The target is an S1-like domain-containing protein from the PVC group of bacteria, and the sequence used here may be a single domain of it.

Target sequence: MCKKEIIRLDAKVEGVISESVFRAVLANGHKLVAFAGRENKERACPIRLGDTIQVRMSPYDMSMGQIVWDSEIEANT

The site is made mostly of strands and loops. It includes the hydrophobic target residues Val21, Val33, Phe35 and Met64, along with the charged Arg38, Lys41, Arg56 and Asp61. The binder is a 124-residue nanobody that reaches this surface through its CDR loops, and it is numbered sequentially rather than by an antibody scheme.

Starting nanobody: QVQLVESGGGLVQAGDSLRLACAASGITYKDYVWGWFRQAPGKEREYIARILNTVDRPYYADSVKGRYTISRDNAKNTAYLQMNSLKPEDTANYYCAAIAIEDYDPYGYDYAYWGQGTQVTVSS

The two are predicted to dock like this:
């Protein structure tokens, strides 16, 4: 594979499962489980019902997404 | 530390059902992901199903969708794979796997802990 496909989408938080795991929904109504990775566990603490988050997802499994933040995007630049 | 033991494999005939279990010990994570994989002779390992311990939102590969059901019993630290309408093509060594959700990669099939496998053989 010459290139890795990464899907990044905005999702609205529909429920809090734990400090780092959430139910979320995409704009088109698709529901998913959003989770914070180890490096971002503390950054997920203020996430609440109704918040908008950005998730990275695989096109082959759209049922889960890893939460990402703008600072991670800028750090990669 | 974390140990996973699969059970429930065996020899069955096409059209039969079989239920695999994966018993875990030593899991200390609050949120984790169960995975089931299989490997047929001469083939690469195939990721077939996944479920979280906290949310009943399973994933299935197209090859098993509609025939297999993944579930878990958190009180017993056990994941299950119900396999219905079995075909000779389902013959494989079946592995369970687990990983803390914070180490889970949505693109990855690299789980942290693996069982030894249980053989399922489906005869025509």
């Amino acid at each position: 594979m010459c290139k890795k496909e990464i899907i990044r989408l905005d999702a609205k938080v529909e429920g809090v499962i734990s400090e780092s795991v959430f139910r979320a929904v995409l704009a088109n109504g698709h529901k998913l489980v959003a989770f914070a990775g180890r490096e971002n566990k503390e950054r997920a603490c203020p996430i609440r019902l109704g918040d908008t988050i950005q998730v990275r997802m695989s096109p082959y499994d759209m049922s889960m997404g890893q939460i990402v933040w703008d600072s991670e995007i800028e750090a990669n630049t | 530390q974390v140990q996973l033991v699969e059970s429930g494999g065996g020899l069955v005939q096409a059209g039969d059902s079989l239920r695999l279990a994966c018993a875990a010990s030593g899991i200390t994570y609050k949120d984790y992901v169960w995975g089931w994989f299989r490997q047929a002779p001469g083939k690469e390992r195939e990721y077939i199903a996944r479920i979280l311990n906290t949310v009943d939102r399973p994933y299935y590969a197209d090859s098993v969708k509609g025939r297999y059901t993944i579930s878990r019993d958190n009180a017993k630290n056990t994941a299950y794979l119900q396999m219905n309408s079995l075909k000779p093509e389902d013959t494989a060594n079946y592995y369970c796997a687990a990983i803390a959700i914070e180490d889970y990669d949505p693109y990855g099939y690299d789980y942290a802990y693996w069982g030894q496998g249980t053989q399922v053989t489906v005869s025509s």

All structures and outcomes here are computed predictions, and none has been confirmed by experiment. Each variant is built on the current lead, the best design so far, and compared with it.

## Variant 1: position 102

With arginine in place of Glu102 in CDR3, the modelled interaction gets weaker. The glutamate forms salt bridges with the target's Arg38 and Lys41, and its backbone hydrogen-bonds to that of Arg38. With arginine, the model cannot place the nanobody reliably. The likely cause is a positive charge brought up against a positive patch.

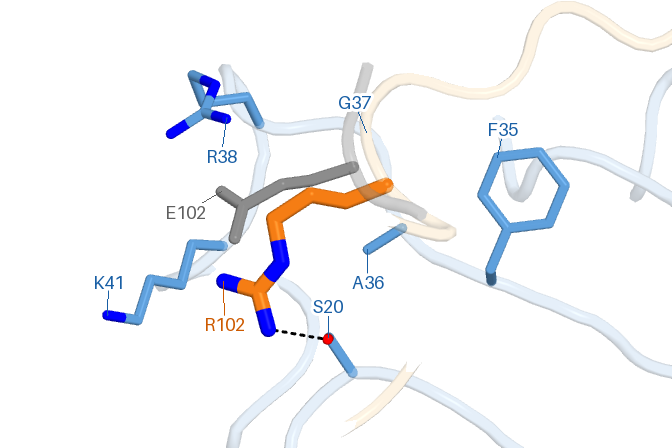
Arginine in place of Glu102 near the target's Arg38 and Lys41, with the old side chain in gray, the new one in orange and target residues in blue. In every panel, a dashed line is a polar contact in that particular model; the discussion ignores those that don't recur across predictions.

## Variant 2: position 52

Alanine in place of Leu52 in CDR2 comes out behind in the prediction. Both side chains rest against the target's Met64, so the contact survives. A lone methyl group presumably buries less of the methionine than leucine does.

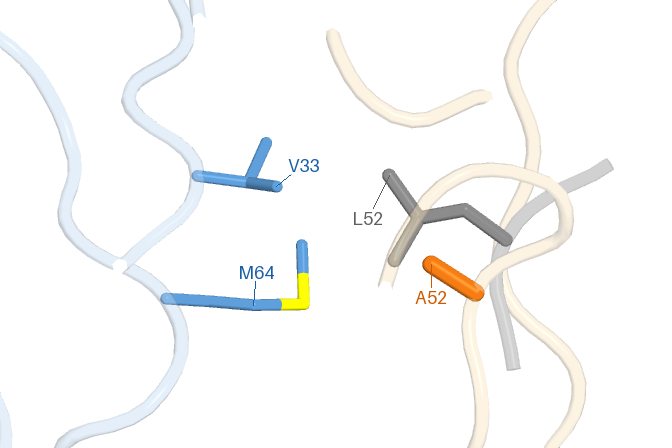
Alanine in place of Leu52, with the target's Val33 and Met64.

## Variant 3: position 103

Leucine in place of Asp103 in CDR3 is a predicted loss. The aspartate makes a salt bridge with the target's Arg38, while the leucine variant has no dependable binding mode. A hydrophobic side chain may be a poor neighbour for the charged tip of an arginine.

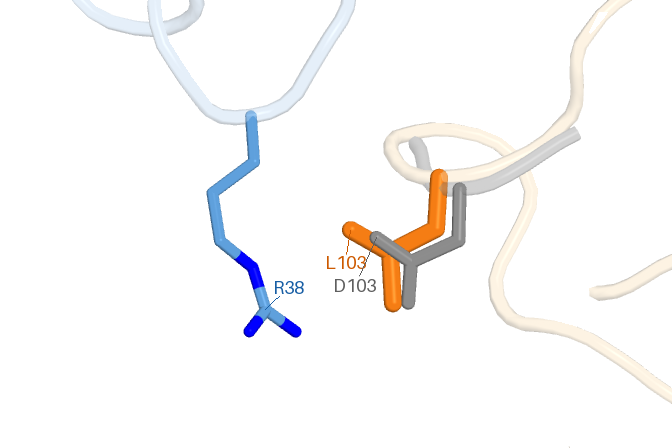
Leucine in place of Asp103, beside the target's Arg38.

## Variant 4: position 52

Phenylalanine in place of Leu52 is inferior by the score. The ring keeps the contact with the target's Met64 and also reaches its Val33, so the contacts alone do not explain the result. Since a smaller and a larger residue both trail leucine, fit probably matters more here than bulk.

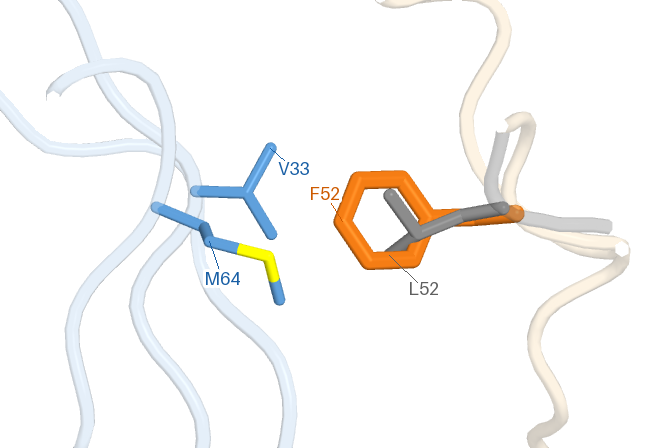
Phenylalanine in place of Leu52, with the target's Val33 and Met64.

## Variant 5: positions 55, 101 and 106

This variant has phenylalanine in place of Val55, tyrosine in place of Ile101 and asparagine in place of Pro106, and it is far less likely to bind, by the model. In the current lead, Val55 of CDR2 lies against the target's Ile17 and Val33. In CDR3, Ile101 nestles among the target's Val21, Phe35 and Met64, while Pro106 only grazes the surface. The variant's placement is uncertain. Larger rings could crowd the hydrophobic contacts, and losing proline could loosen the loop, but these effects cannot be separated.

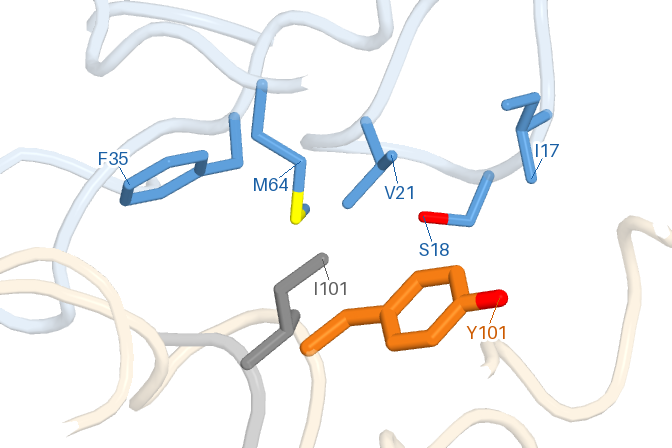
Tyrosine in place of Ile101, with the target's Val21, Phe35 and Met64.

## Variant 6: positions 50, 57 and 101

Phenylalanine in place of Arg50, leucine in place of Arg57 and alanine in place of Ile101 together bring a large predicted loss. Arg50 of CDR2 forms a salt bridge with the target's Asp61, hydrogen-bonds to Ser63 and touches Met64. Arg57 lies against the target's Lys31. No convincing complex emerges after the change. The variant gives up both a charge pair and hydrophobic bulk, and either could matter.

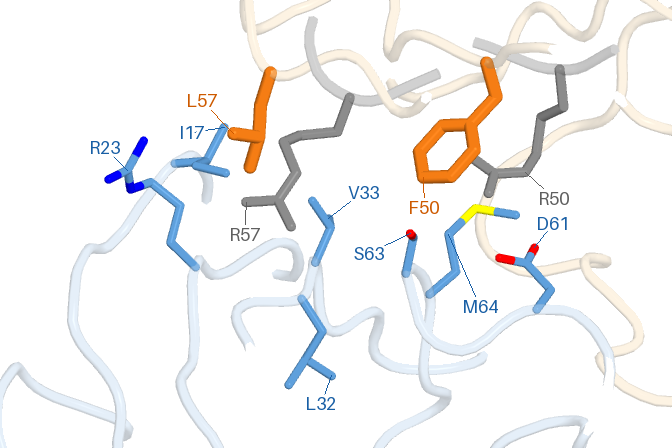
Phenylalanine in place of Arg50 and leucine in place of Arg57, with the target's Val33, Asp61, Ser63 and Met64.

## Variant 7: positions 54, 101 and 105

With asparagine in place of Thr54, glycine in place of Ile101 and asparagine in place of Asp105, the modelled interaction gets much weaker. Thr54 only brushes the target's Ile17, and Asp105 has no consistent partner in the current lead. The model finds no trustworthy arrangement for the variant. Removing the well-packed Ile101 side chain is a plausible cause, though it is not tested alone here.

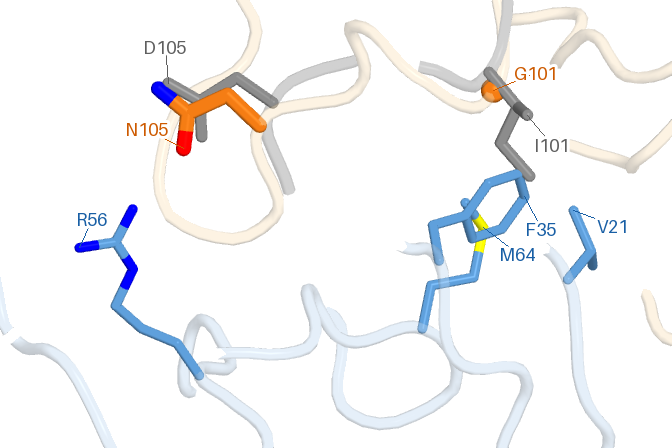
Glycine in place of Ile101 and asparagine in place of Asp105, with the target's Val21, Phe35, Arg56 and Met64.

## Variant 8: position 31

Arginine in place of Asp31 in CDR1 comes out far behind in the prediction. The aspartate hydrogen-bonds to the target's Ser18 and sits against Val21, whereas the arginine variant cannot be positioned with confidence. Its long, positively charged side chain may be hard to accommodate here.

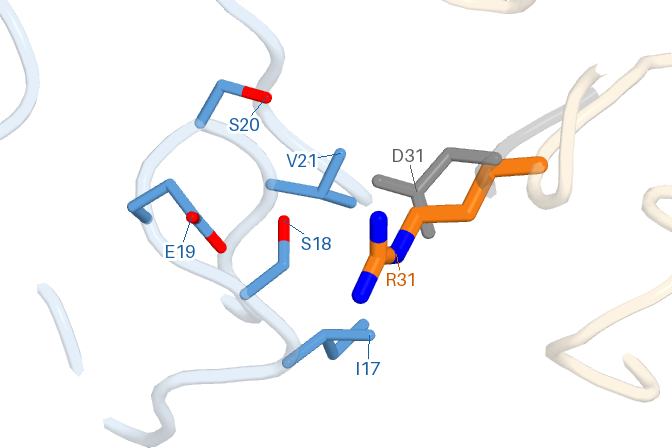
Arginine in place of Asp31, with the target's Ser18 and Val21.

## Variant 9: position 57

Asparagine in place of Arg57 in CDR2 is a predicted gain. The arginine lies against the target's Lys31, bringing like charges together. The shorter, neutral asparagine leaves that lysine and makes only light contact with the target's Val33, Ser63 and Met64. Relief of repulsion is a reasonable explanation, and this variant becomes the current lead.

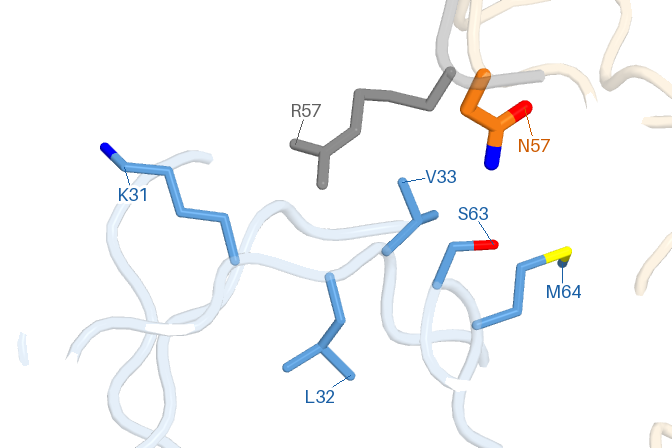
Asparagine in place of Arg57, with the target's Lys31, Val33, Ser63 and Met64.

## Variant 10: positions 31, 55 and 107

Glutamate in place of Asp31, leucine in place of Val55 and isoleucine in place of Tyr107 leave the prediction about level. Glu31 keeps the hydrogen bond to the target's Ser18 but loses Val21, and Leu55 only skims the target's Ile17 and Val33.

In the current lead, Tyr107 of CDR3 spreads over the target's Lys4, Ile6, Arg56, Met57 and Ser58 and hydrogen-bonds to the Met57 backbone. Isoleucine retains only the packing with Ile6, Met57 and Ser58. Meanwhile, the binder's Leu52 gains contact with the target's Val33, and its Pro106 with Met57. Gains and losses may cancel, and the substitutions are not kept.

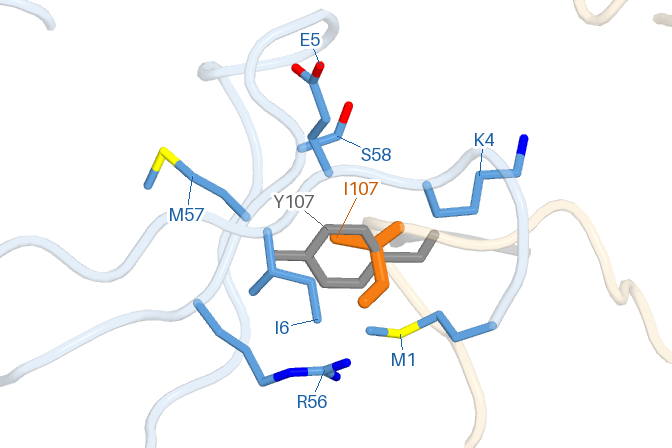
Isoleucine in place of Tyr107, with the target's Lys4, Ile6, Arg56, Met57 and Ser58.

## Variant 11: position 107

Alanine in place of Tyr107 is superior by the score. Of the tyrosine's broad footprint, only the contact with the target's Ile6 remains, and the hydrogen bond is gone. Elsewhere, the binder's Pro106 settles against the target's Met57, and its Tyr109 reaches Met1. A small side chain may let CDR3 seat itself better. The alanine is carried forward.

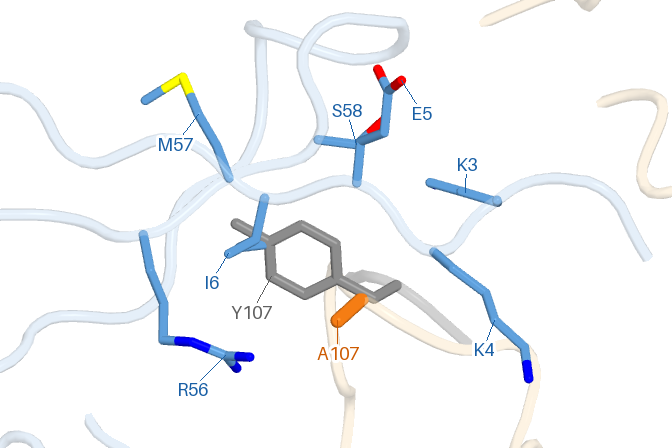
Alanine in place of Tyr107, with the target's Lys4, Ile6, Arg56, Met57 and Ser58.

## Variant 12: positions 31, 59 and 109

With glutamine in place of Asp31, tryptophan in place of Tyr59 and histidine in place of Tyr109, the modelled interaction gets stronger. Trp59 in CDR2 keeps the tyrosine's contact with the target's Asp61 and adds a hydrogen bond to the backbone of its Tyr60. Gln31 gives up the hydrogen bond to the target's Ser18, and His109 trades the target's Met1 for a glancing contact with Lys4. The binder's Arg50 also loses its hydrogen bond to Ser63.

The tryptophan's new bond could contribute, but the credit belongs to the set. All three substitutions pass into the current lead.

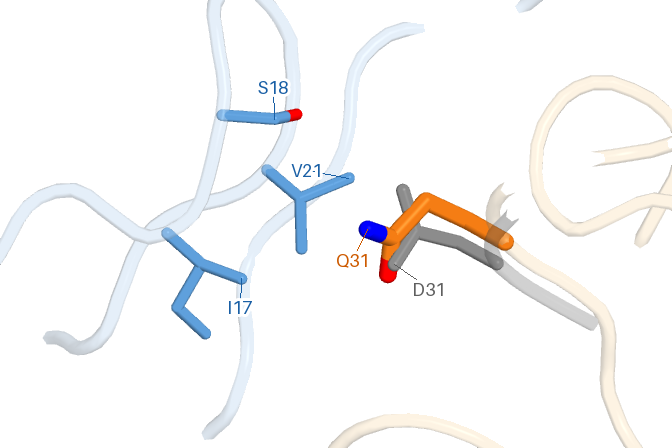
Glutamine in place of Asp31, with the target's Ile17, Ser18 and Val21.

## Variant 13: position 101

Glutamine in place of Ile101 makes the nanobody less likely to bind, by the model. Isoleucine contacts the target's Val21, Phe35 and Met64, but glutamine keeps only Phe35. The binder's own Val33 now touches Met64, and Arg50 regains Ser63, without making up the difference. Together with the tyrosine, alanine and glycine variants, this suggests that the patch prefers a medium-sized aliphatic side chain.

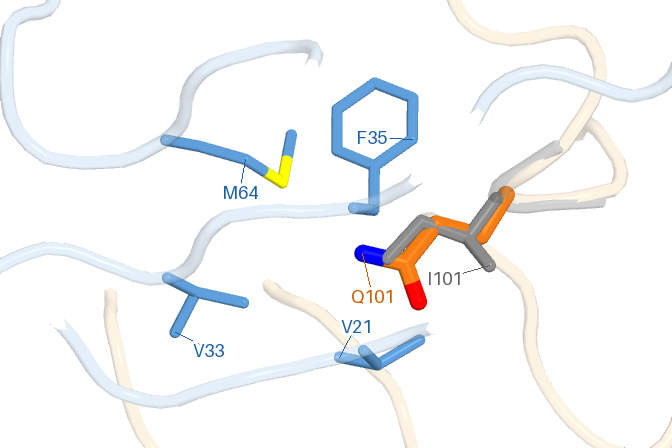
Glutamine in place of Ile101, with the target's Val21, Phe35 and Met64.

## Variant 14: position 106

Asparagine in place of Pro106, now on its own, is far inferior by the score. In the current lead, the proline fits against the target's Phe35, Met57 and Gln66. Asparagine keeps Phe35 and hydrogen-bonds to the target's Arg56 backbone, but the binder's Asp105 loses the salt bridge it now makes with Arg56. Added contacts from the binder's Arg50 and Trp59 do not compensate. Proline probably supplies both a nonpolar surface and a loop shape that positions its neighbour.

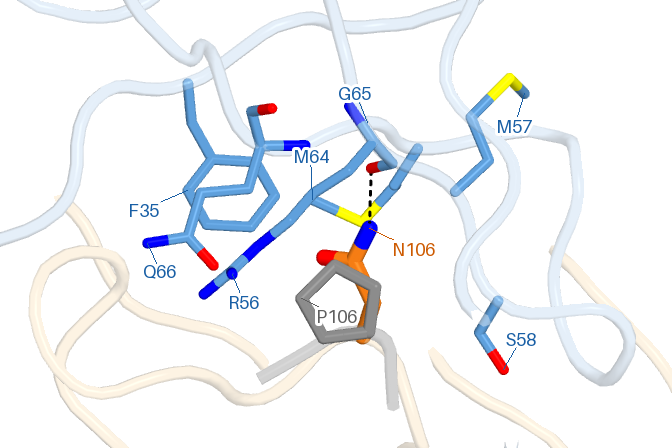
Asparagine in place of Pro106, with the target's Phe35, Arg56, Met57 and Gln66.

## Variant 15: position 107

Tryptophan in place of Ala107 brings a large predicted loss. The alanine at this stage lightly touches the target's Lys4, Ile6 and Arg56. Tryptophan instead presses against the target's Met57, Ser58 and Pro59, and the binder's Arg50 recovers its bond to Ser63. As with tyrosine, more contact does not mean a better prediction, perhaps because a large ring keeps CDR3 from its preferred seat.

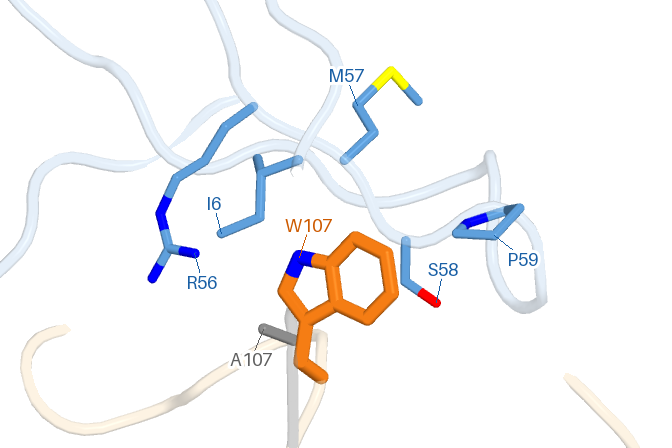
Tryptophan in place of Ala107, with the target's Ile6, Met57, Ser58 and Pro59.

## Variant 16: position 103

Asparagine in place of Asp103 leaves the modelled interaction essentially unchanged. The salt bridge with the target's Arg38 gives way to a faint contact, so that charge pair appears dispensable in this design. Leucine's loss, seen in the starting design, may therefore reflect its hydrophobicity or shape more than the missing charge. The current lead keeps aspartate.

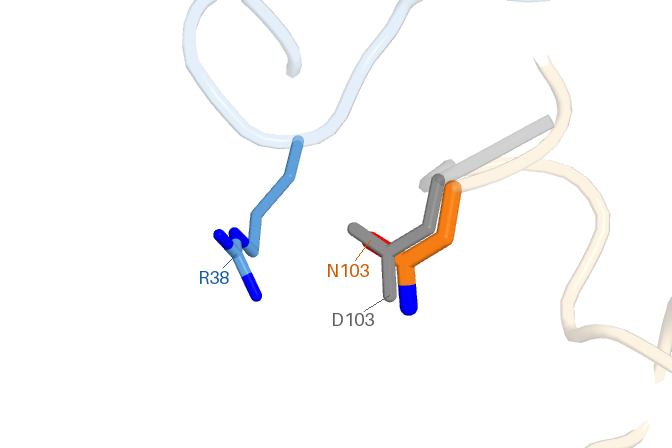
Asparagine in place of Asp103, beside the target's Arg38.

## The final design

The best design overall is variant 12, which carries Gln31, Asn57, Trp59, Ala107 and His109. It comes out far ahead of the starting nanobody in the prediction, and its interface is modelled with confidence.

Final sequence: QVQLVESGGGLVQAGDSLRLACAASGITYKQYVWGWFRQAPGKEREYIARILNTVDNPWYADSVKGRYTISRDNAKNTAYLQMNSLKPEDTANYYCAAIAIEDYDPAGHDYAYWGQGTQVTVSS

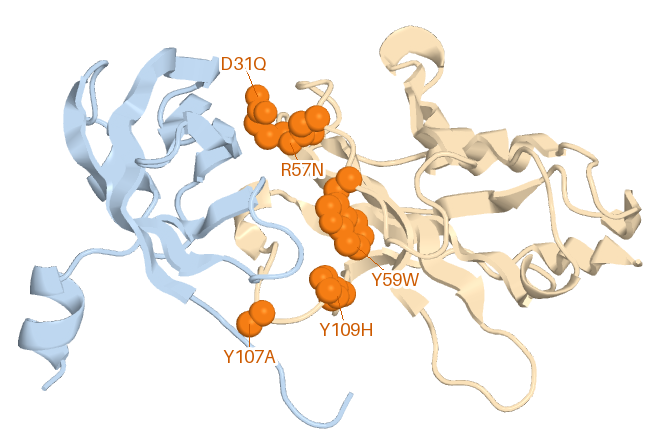
The whole final complex, with the target in pale blue, the binder in pale orange and side chains that differ from the start as orange spheres.

## What this target wants from a binder

The predictions favor a hydrophobic core supplied by CDR3, with Ile101, Tyr104 and Pro106 covering the target's Val21, Phe35, Met57 and Met64. They prefer isoleucine at 101 and proline at 106, while Tyr104 remains untested. In CDR2, Leu52 and Val55 extend the packing to the target's Val33, and leucine does better at 52 than a smaller or larger residue.

Around this core, they favor complementary charge, most clearly Glu102 facing the target's Arg38 and Lys41. Position 103 accepts aspartate or asparagine. The binder's Asp105 pairs with the target's Arg56, Arg50 pairs with Asp61, and Trp59 bonds to the Tyr60 backbone, although none of these is tested alone. Position 57 does better with neutral asparagine than with arginine, and position 107 does best with a small side chain.

The predictions disfavor arginine at 31 or 102, leucine at 103, polar amides at 101 or 106, and large aromatic rings at 107.